Q: The target is a GIY-YIG domain-containing protein from Candidatus Omnitrophica bacterium CG1_02_49_16: MAAQSRGYVYLLRSLKDKNFYLGWAVDLERRLDAHNKGLNPSTKARRPFEIVSYEACSSPKLAKDRERRLKHNPNMLSCLKKRALLCTSMPVGRKEAVG

The starting design is an 84-residue minibinder: QFKFFIHFEDKKSAFKAIEQIEDEVKKISPNFIISANQIGENLFEVRVILLDSSGKVILEQYIPKELLEKKMKKGTFSVEFLLQ

Folding the sequences together gives this model.
């Protein structure tokens, strides 16, 4: 049953340096909290982080494999980052024109 | 290819809505990836990818509209569909 074991590939953006961090975890919220509490040496100096993208995968193995492919495929990773940078784009229907 | 957008007051609400999507998608296929990308302050773009048992993509984006509307009744979000 997929509901008993899931994995997540996640992309964080540092609010300090504006650069990204890619990782995977079985508990996304706990992992994000750990990064922001400084419990990960690779990200401690770059806090705080916000999650800007993630992939919920039906198994931890799929998530781990997916994260590996993203790390070793610059074109795929760049595409994911481009989508995340749309955070500065307009929300749909933001104009005041109204009925 | 289908994309849809989820508007939320906070990310915890967004994560819960996506978990509901996961619960419905697993009924269609035991192998899937659901990609969520923040594209605005309170806006996620969501894609659903279904896979076969060997890990090959069967259908990148498919969720019936009625299924989403029926299962995602929350006062803090809405769903939009765009064709590509």
């Amino acid at each position: 049953m997929a509901a008993q074991s899931r994995g997540y590939v996640y992309l964080l953006r540092s609010l300090k340096d504006k650069n990204f961090y890619l990782g995977w975890a079985v508990d996304l919220e706990r992992r994000l909290d750990a990064h922001n509490k400084g419990l990960n040496p690779s990200t401690k100096a770059r806090r705080p982080f916000e999650i800007v993208s993630y992939e919920a995968c039906s198994s931890p193995k799929l998530a781990k494999d997916r994260e590996r492919r993203l790390k070793h495929n610059p074109n795929m990773l760049s595409c994911l980052k481009k989508r995340a940078l749309l955070c500065t784009s307009m929300p749909v229907g933001r104009k005041e024109a109204v009925g | 290819q289908f994309k849809f957008f989820i508007h939320f007051e906070d990310k915890k609400s967004a994560f819960k809505a996506i978990e509901q999507i996961e619960d419905e998608v697993k009924k269609i296929s035991p192998n899937f990836i659901i990609s969520a990308n923040q594209i605005g302050e309170n806006l996620f773009e969501v894609r659903v990818i279904l896979l076969d048992s060997s890990g090959k993509v069967i259908l990148e984006q498919y969720i019936p509209k009625e299924l989403l509307e029926k299962k995602m009744k929350k006062g803090t979000f809405s769903v939009e569909f765009l064709l590509q």

Where do they meet?

A: The binder's second strand pairs with the target's backbone from Val52 to Ser58, while its first helix covers target Tyr54 and forms salt bridges with target Arg6. All structures here are modeled, so every binding effect is a prediction, not a measurement.

Q: Take arginine in place of Lys11, glutamine in place of Phe32 and histidine in place of Asn37. These binder residues contact target Ile51, Ser58, and Ser53 plus Arg83, respectively. Is that an improvement or a liability?

A: A large predicted liability. No reliable complex forms in the model, so no single mutation can be blamed. The starting design remains the parent, the best so far, on which each variant is built.

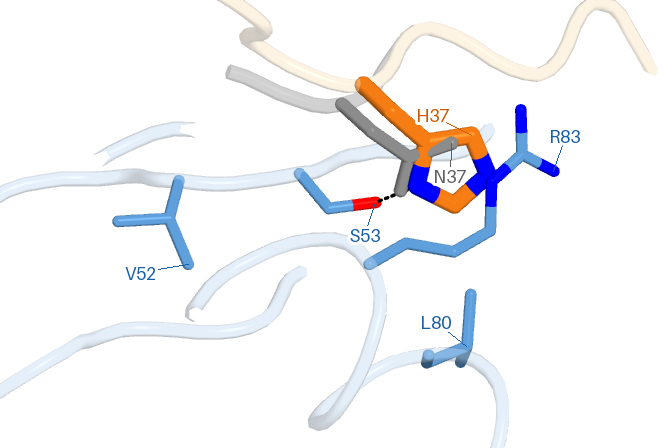
Histidine (orange) in place of Asn37 (gray) is shown with target Ser53 and Arg83 (blue). Each close-up shows one of several predicted models, with close polar atoms joined by dashes; the description keeps to bonds found in a majority of the models.

Q: Phe32 and Ile34 hydrogen-bond to the target's backbone, and Arg47 lies near target Arg83. Where does a variant stand with lysine in place of Phe32, alanine in place of Ile34 and asparagine in place of Arg47?

A: Far behind the parent in predicted binding, with no convincing placement. Removing a repulsion should help, but losing two good strand formers may undermine the pairing.

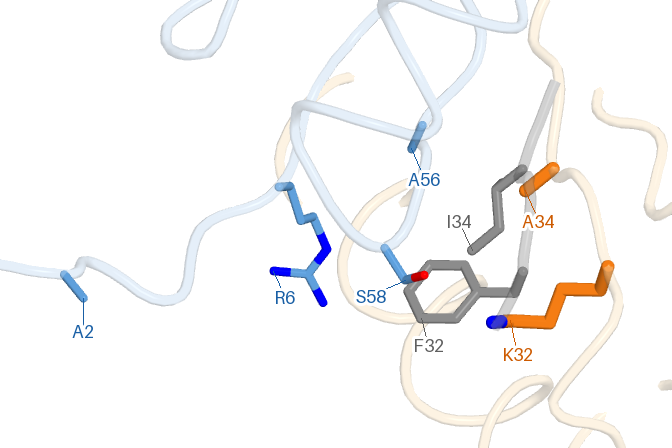
Lysine and alanine replace Phe32 and Ile34 near target Ala56 and Ser58.

Q: Consider leucine in place of Ala14, tryptophan in place of Phe32, lysine in place of Gln38 and aspartate in place of Leu59. Phe32 touches target Ser58, Gln38 touches target Val52 and Cys87, and the others lack stable contacts. Does this variant retain less affinity?

A: No, it is predicted to hold far more, and becomes the parent. Trp32 spreads across target Arg6 and Ala56 through Ser58, Lys38 forms a salt bridge with target Glu50, and Leu14 grazes target Tyr54. Any of these could contribute.

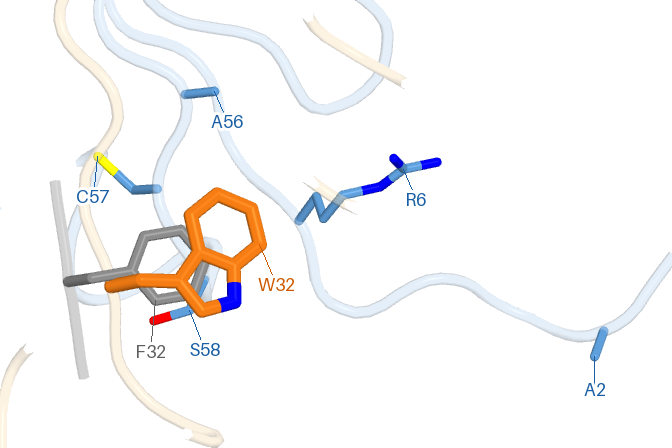
Tryptophan replaces Phe32 beside target Arg6, Ala56, Cys57 and Ser58.

Q: Given those contacts, does restoring phenylalanine in place of Trp32 and glutamine in place of Lys38 help or hurt?

A: Neither; predicted binding is about level, and the parent stays. The broader packing and salt bridge disappear, suggesting that the earlier gain owes more to Leu14, Asp59 or both.

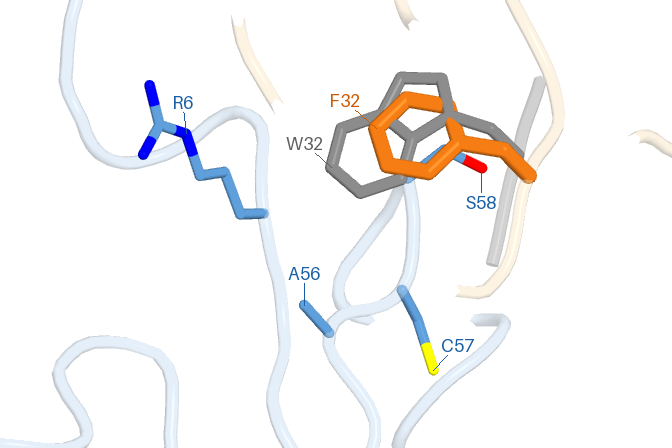
Phenylalanine replaces Trp32 near target Arg6 and Ser58.

Q: At those same sites, where do tyrosine in place of Trp32 and leucine in place of Lys38 leave the variant?

A: Behind the parent, by prediction. Both keep their backbone hydrogen bonds, and binder Phe44 gains packing against target Tyr54. The losses match those of the neutral variant, so contacts don't explain the drop.

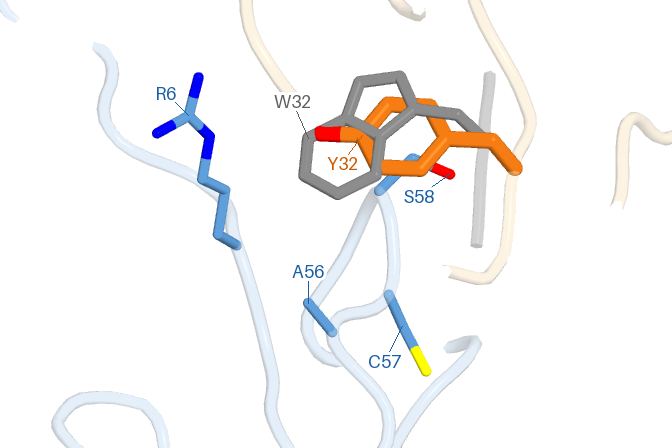
Tyrosine replaces Trp32 near target Cys57 and Ser58.

Q: Phe15 rests against target Leu28, Glu29 and Tyr54, Lys26 has no stable partner, and Asn37 hydrogen-bonds to target Ser53. Is affinity lower with alanine in place of Phe15, arginine in place of Lys26 and aspartate in place of Asn37?

A: Yes, computed affinity is far lower, and the binder shifts. Asp37 gains a salt bridge with target Arg83, but Ala15 loses contact and Arg26 approaches the likewise positive target Arg6. Lost aromatic packing and added repulsion may outweigh the gain.

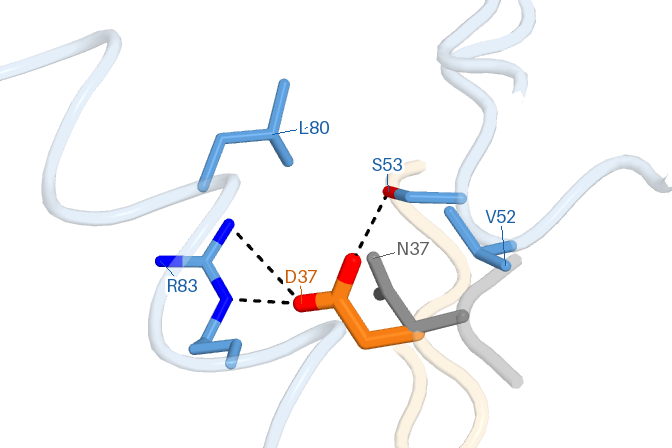
Aspartate replaces Asn37 beside target Ser53 and Arg83.

Q: Lys11 touches target Leu32, Trp32 and Lys38 hold the paired strand's ends, and Thr76 has no lasting contact. Do isoleucine in place of Lys11, phenylalanine in place of Trp32, asparagine in place of Lys38 and isoleucine in place of Thr76 improve binding?

A: They are a predicted liability. Ile11 meets target Ile51, while the tryptophan's broad packing and the bridge to target Glu50 vanish. Those losses were tolerated before, so the cause is unclear.

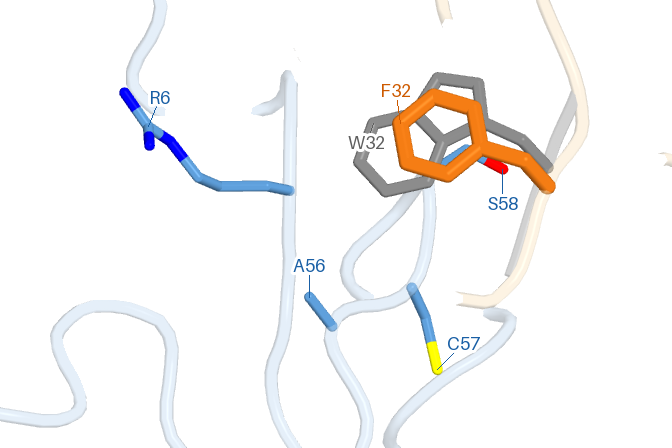
Phenylalanine replaces Trp32 near target Ala56 and Ser58.

Q: Ile33 nestles among target Glu55, Cys57, Leu62 and Arg66, while Ser35 brushes target Tyr54 and Glu55. Where does methionine in place of each put the variant?

A: Behind the parent in modeled binding. Met35 lies against target Glu55, but Met33 only skims target Ala56. Branched isoleucine probably fits that patch better than flexible methionine.

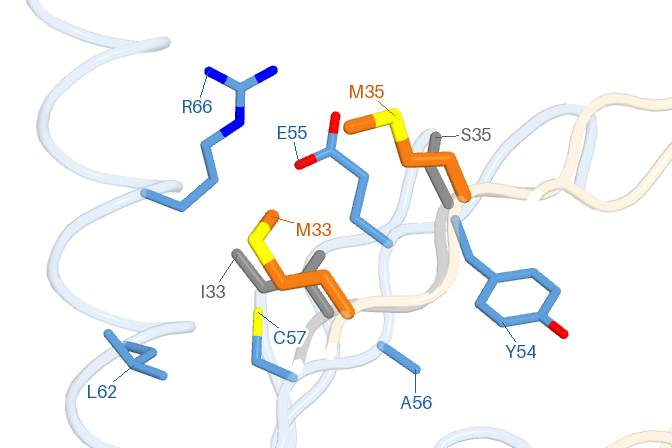
Methionines replace Ile33 and Ser35 near target Glu55, Leu62 and Arg66.

Q: Is less affinity retained with tryptophan in place of Lys11, which touches target Leu32, and isoleucine in place of the lightly engaged Ser35?

A: Yes, less is predicted. Yet Trp11 covers target Ile51 through Tyr54, and Ile35 meets target Glu55. Binder Ile33 loses that glutamate, so a larger residue at 35 may compete with it.

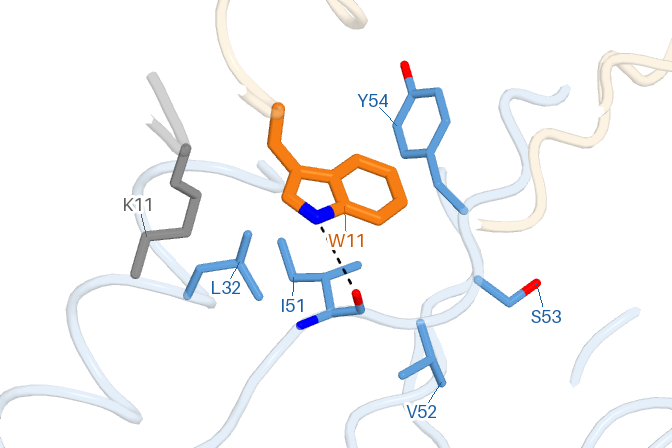
Tryptophan replaces Lys11 near target Leu32, Ile51 and Tyr54.

Q: Take threonine in place of Trp32, leucine in place of Ile34, glycine in place of Ile39 and aspartate in place of Phe44. The first two positions pair with the target's backbone, Ile39 grazes target Cys87, and Phe44 touches target Val52. Improvement or liability?

A: A severe predicted liability, with no dependable binding arrangement. Glycine's flexibility and a charge at a hydrophobic position could both destabilize the binder's sheet.

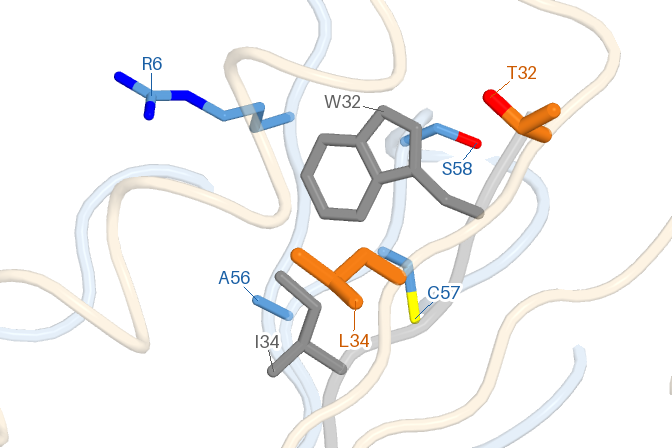
Threonine and leucine replace Trp32 and Ile34, overlaid on the parent's pose near target Ala56 and Ser58.

Q: Ala36 pairs with and presses against target Tyr54, and Ile39 skims target Cys87. Where do asparagine in place of Ala36 and leucine in place of Ile39 rank?

A: Behind the parent, as computed. Asn36 keeps the backbone bond, but the binder shifts, and both Asn36 and Phe15 lack packing against target Tyr54. That spot may suit only a small side chain.

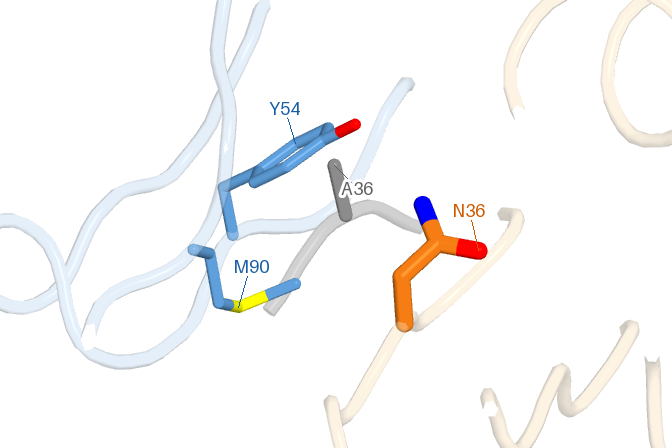
Asparagine replaces Ala36 near target Tyr54 and Met90.

Q: Phe15 covers target Tyr54, while Trp32 and Ile34 pair with target Ser58 and Ala56. Does affinity fall with methionine in place of Phe15, leucine in place of Trp32 and tryptophan in place of Ile34?

A: Yes, expected affinity falls sharply, and the model finds no trustworthy complex. Removing two interface aromatics while adding bulk at 34 may disrupt the fit.

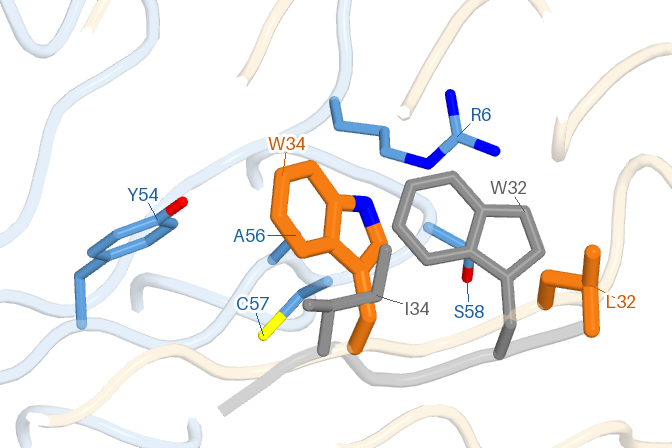
Leucine and tryptophan replace Trp32 and Ile34 near target Tyr54, Ala56 and Ser58.

Q: Consider phenylalanine in place of Lys11, tyrosine in place of Pro30, methionine in place of Trp32 and leucine in place of Glu45. Besides Trp32's broad patch, Lys11 touches target Leu32, and Pro30 and Glu45 brush target Ser58 and Arg83, respectively. Does this help or hurt?

A: It hurts predicted binding greatly. The binder moves, leaving positions 11, 30 and 32 without stable contacts, which suggests that one end of the paired strand comes loose.

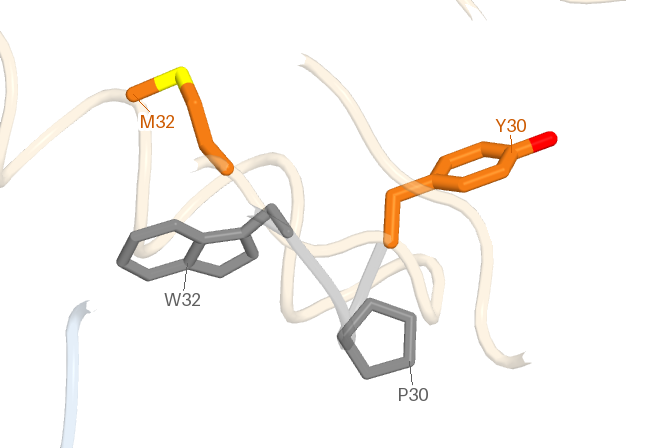
Methionine and tyrosine replace Trp32 and Pro30, with the parent overlaid on the variant's pose.

Q: Leu14 grazes target Tyr54, and Leu43 has no regular target partner. Where does a variant with glutamate in place of Leu14 and phenylalanine in place of Leu43 stand?

A: Far behind the parent in the predictions. Glu14 hydrogen-bonds to target Tyr54, Phe43 stays unengaged, and the binder shifts. Partly burying a charge may cost more than that bond repays, though Phe43 could also disturb the fold.

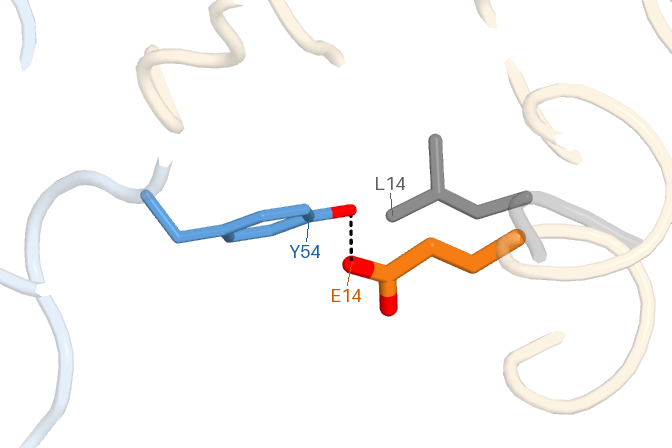
Glutamate replaces Leu14 beside target Tyr54, with the parent overlaid on the variant's pose.

Q: Is affinity lower with tryptophan in place of Phe44, isoleucine in place of Pro64 and isoleucine in place of Val79? Only Phe44 consistently touches the target, at Val52.

A: No, predicted affinity is higher, and this variant becomes the parent. Trp44 spans target Ile51 through Tyr54, while neither isoleucine engages. The larger ring is a plausible cause, but its effect isn't isolated.

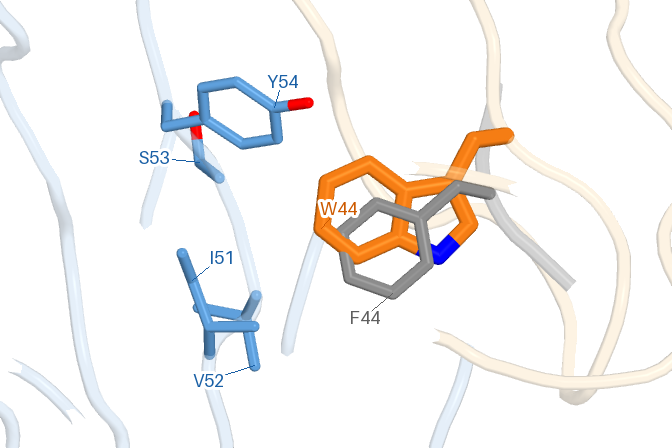
Tryptophan replaces Phe44 beside target Ile51, Val52, Ser53 and Tyr54.

Q: Ile34 pairs with target Ala56, and Ser35 lightly touches target Tyr54 and Glu55. Are leucine in place of Ile34 and isoleucine in place of Ser35 an improvement or a liability?

A: A large liability in the model. Leu34 keeps the backbone bond, but Ile35 again gains target Glu55 as Ile33 loses it. Crowding may contribute, as may leucine's weaker preference for strands.

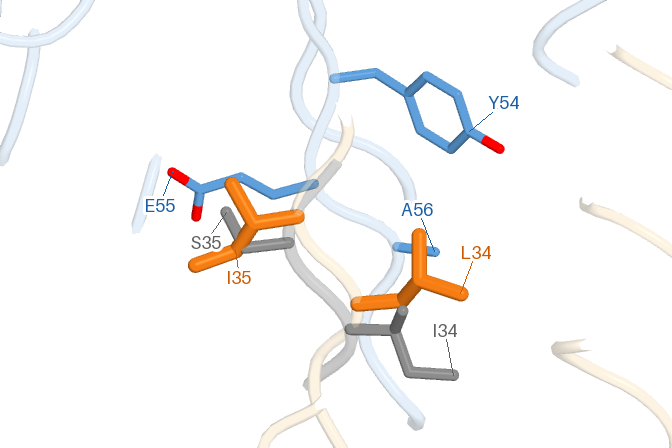
Leucine and isoleucine replace Ile34 and Ser35 beside target Tyr54, Glu55 and Ala56.

Q: Take phenylalanine in place of Ile33, leucine in place of Ile34, serine in place of Lys38 and tyrosine in place of Ile39. The originals' target contacts include Leu62, Ala56, Glu50 and, faintly, Cys87, respectively. Where does this variant stand?

A: Behind the parent in predicted binding. Leu34 and Tyr39 gain packing, but Phe33 misses target Leu62 and Arg66, Ser38 lacks the salt bridge, and Trp32 loses backbone pairing with target Ser58. Those losses probably dominate.

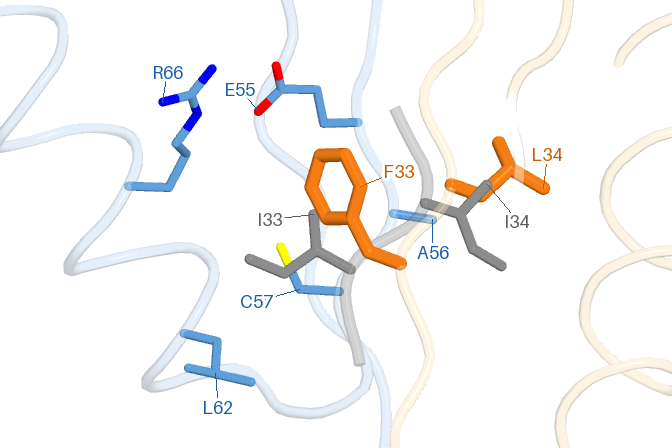
Phenylalanine and leucine replace Ile33 and Ile34 near target Ala56, Leu62 and Arg66.

Q: Asp23 forms a salt bridge with target Arg6, while Trp32, Ile34 and Ala36 pair with the target's backbone. Is less affinity retained with asparagine in place of Asp23, phenylalanine in place of Trp32, methionine in place of Ile34 and valine in place of Ala36?

A: Yes, far less is predicted, and the binder's placement becomes uncertain. Losing the charge and crowding target Tyr54 are possible reasons.

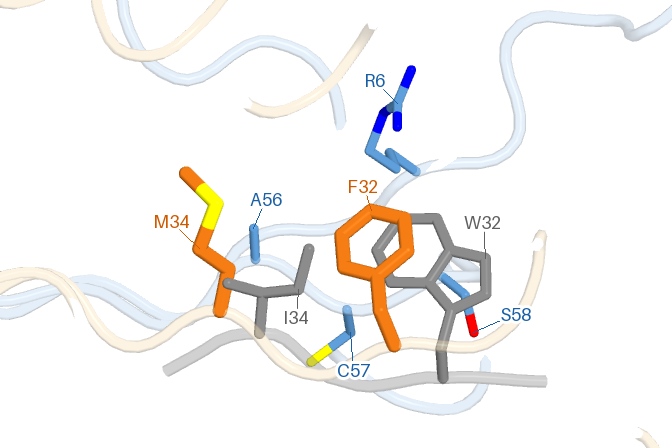
Phenylalanine and methionine replace Trp32 and Ile34 near target Arg6 and Ala56.

Q: Phe2 makes no lasting target contact, and Gly40 just reaches target Cys87. Do leucine in place of Phe2 and lysine in place of Gly40 help or hurt?

A: They improve predicted binding, and both are kept. Neither holds a target contact, and binder Glu41 now sits near the like-charged target Glu50, so the contacts leave this gain unexplained.

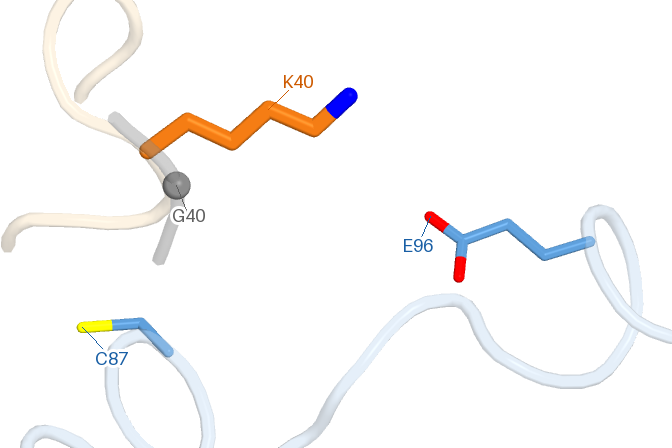
Lysine replaces Gly40 near target Cys87 and Glu96.

Q: Which design is best overall?

A: That latest variant, predicted to bind far better than the start, with a confidently modeled interface: QLKFFIHFEDKKSLFKAIEQIEDEVKKISPNWIISANKIKENLWEVRVILLDSSGKVIDEQYIIKELLEKKMKKGTFSIEFLLQ

It carries Leu2, Leu14, Trp32, Lys38, Lys40, Trp44, Asp59, Ile64 and Ile79.

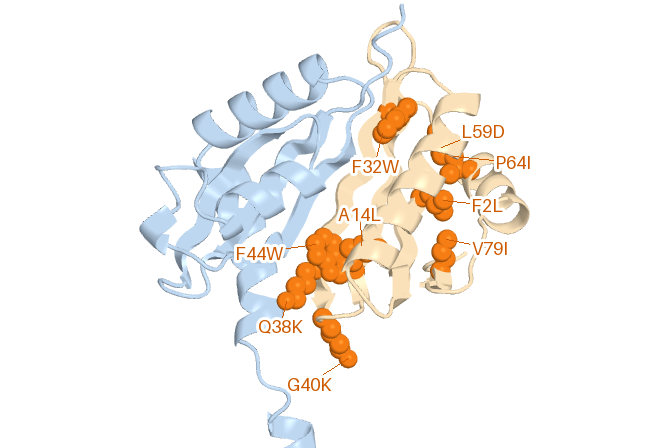
The final complex shows the target in pale blue, the binder in pale orange and side chains changed from the start as orange spheres.

Q: What does this target want from a binder?

A: The predictions favor a strand whose positions 32, 34, 36 and 38 pair with target Ser58, Ala56, Tyr54 and Val52. Along it, they prefer branched isoleucines at 33 and 34 and small residues at 35 and 36. Tryptophan at 32 with lysine at 38 does about as well as phenylalanine with glutamine.

Around target Tyr54, they favor hydrophobic cover from binder Leu14, Phe15, Ile18 and Trp44. The best design also keeps acidic Glu22 and Asp23 opposite target Arg6, and Glu45 opposite target Arg83.

They disfavor variants that replace Ile34, enlarge 35 or 36, remove the ring at 15, or put acids at 14 or 44. Because the mutations come in groups, each preference is an inference, but extra contacts repeatedly fail to compensate for disturbing the paired strand.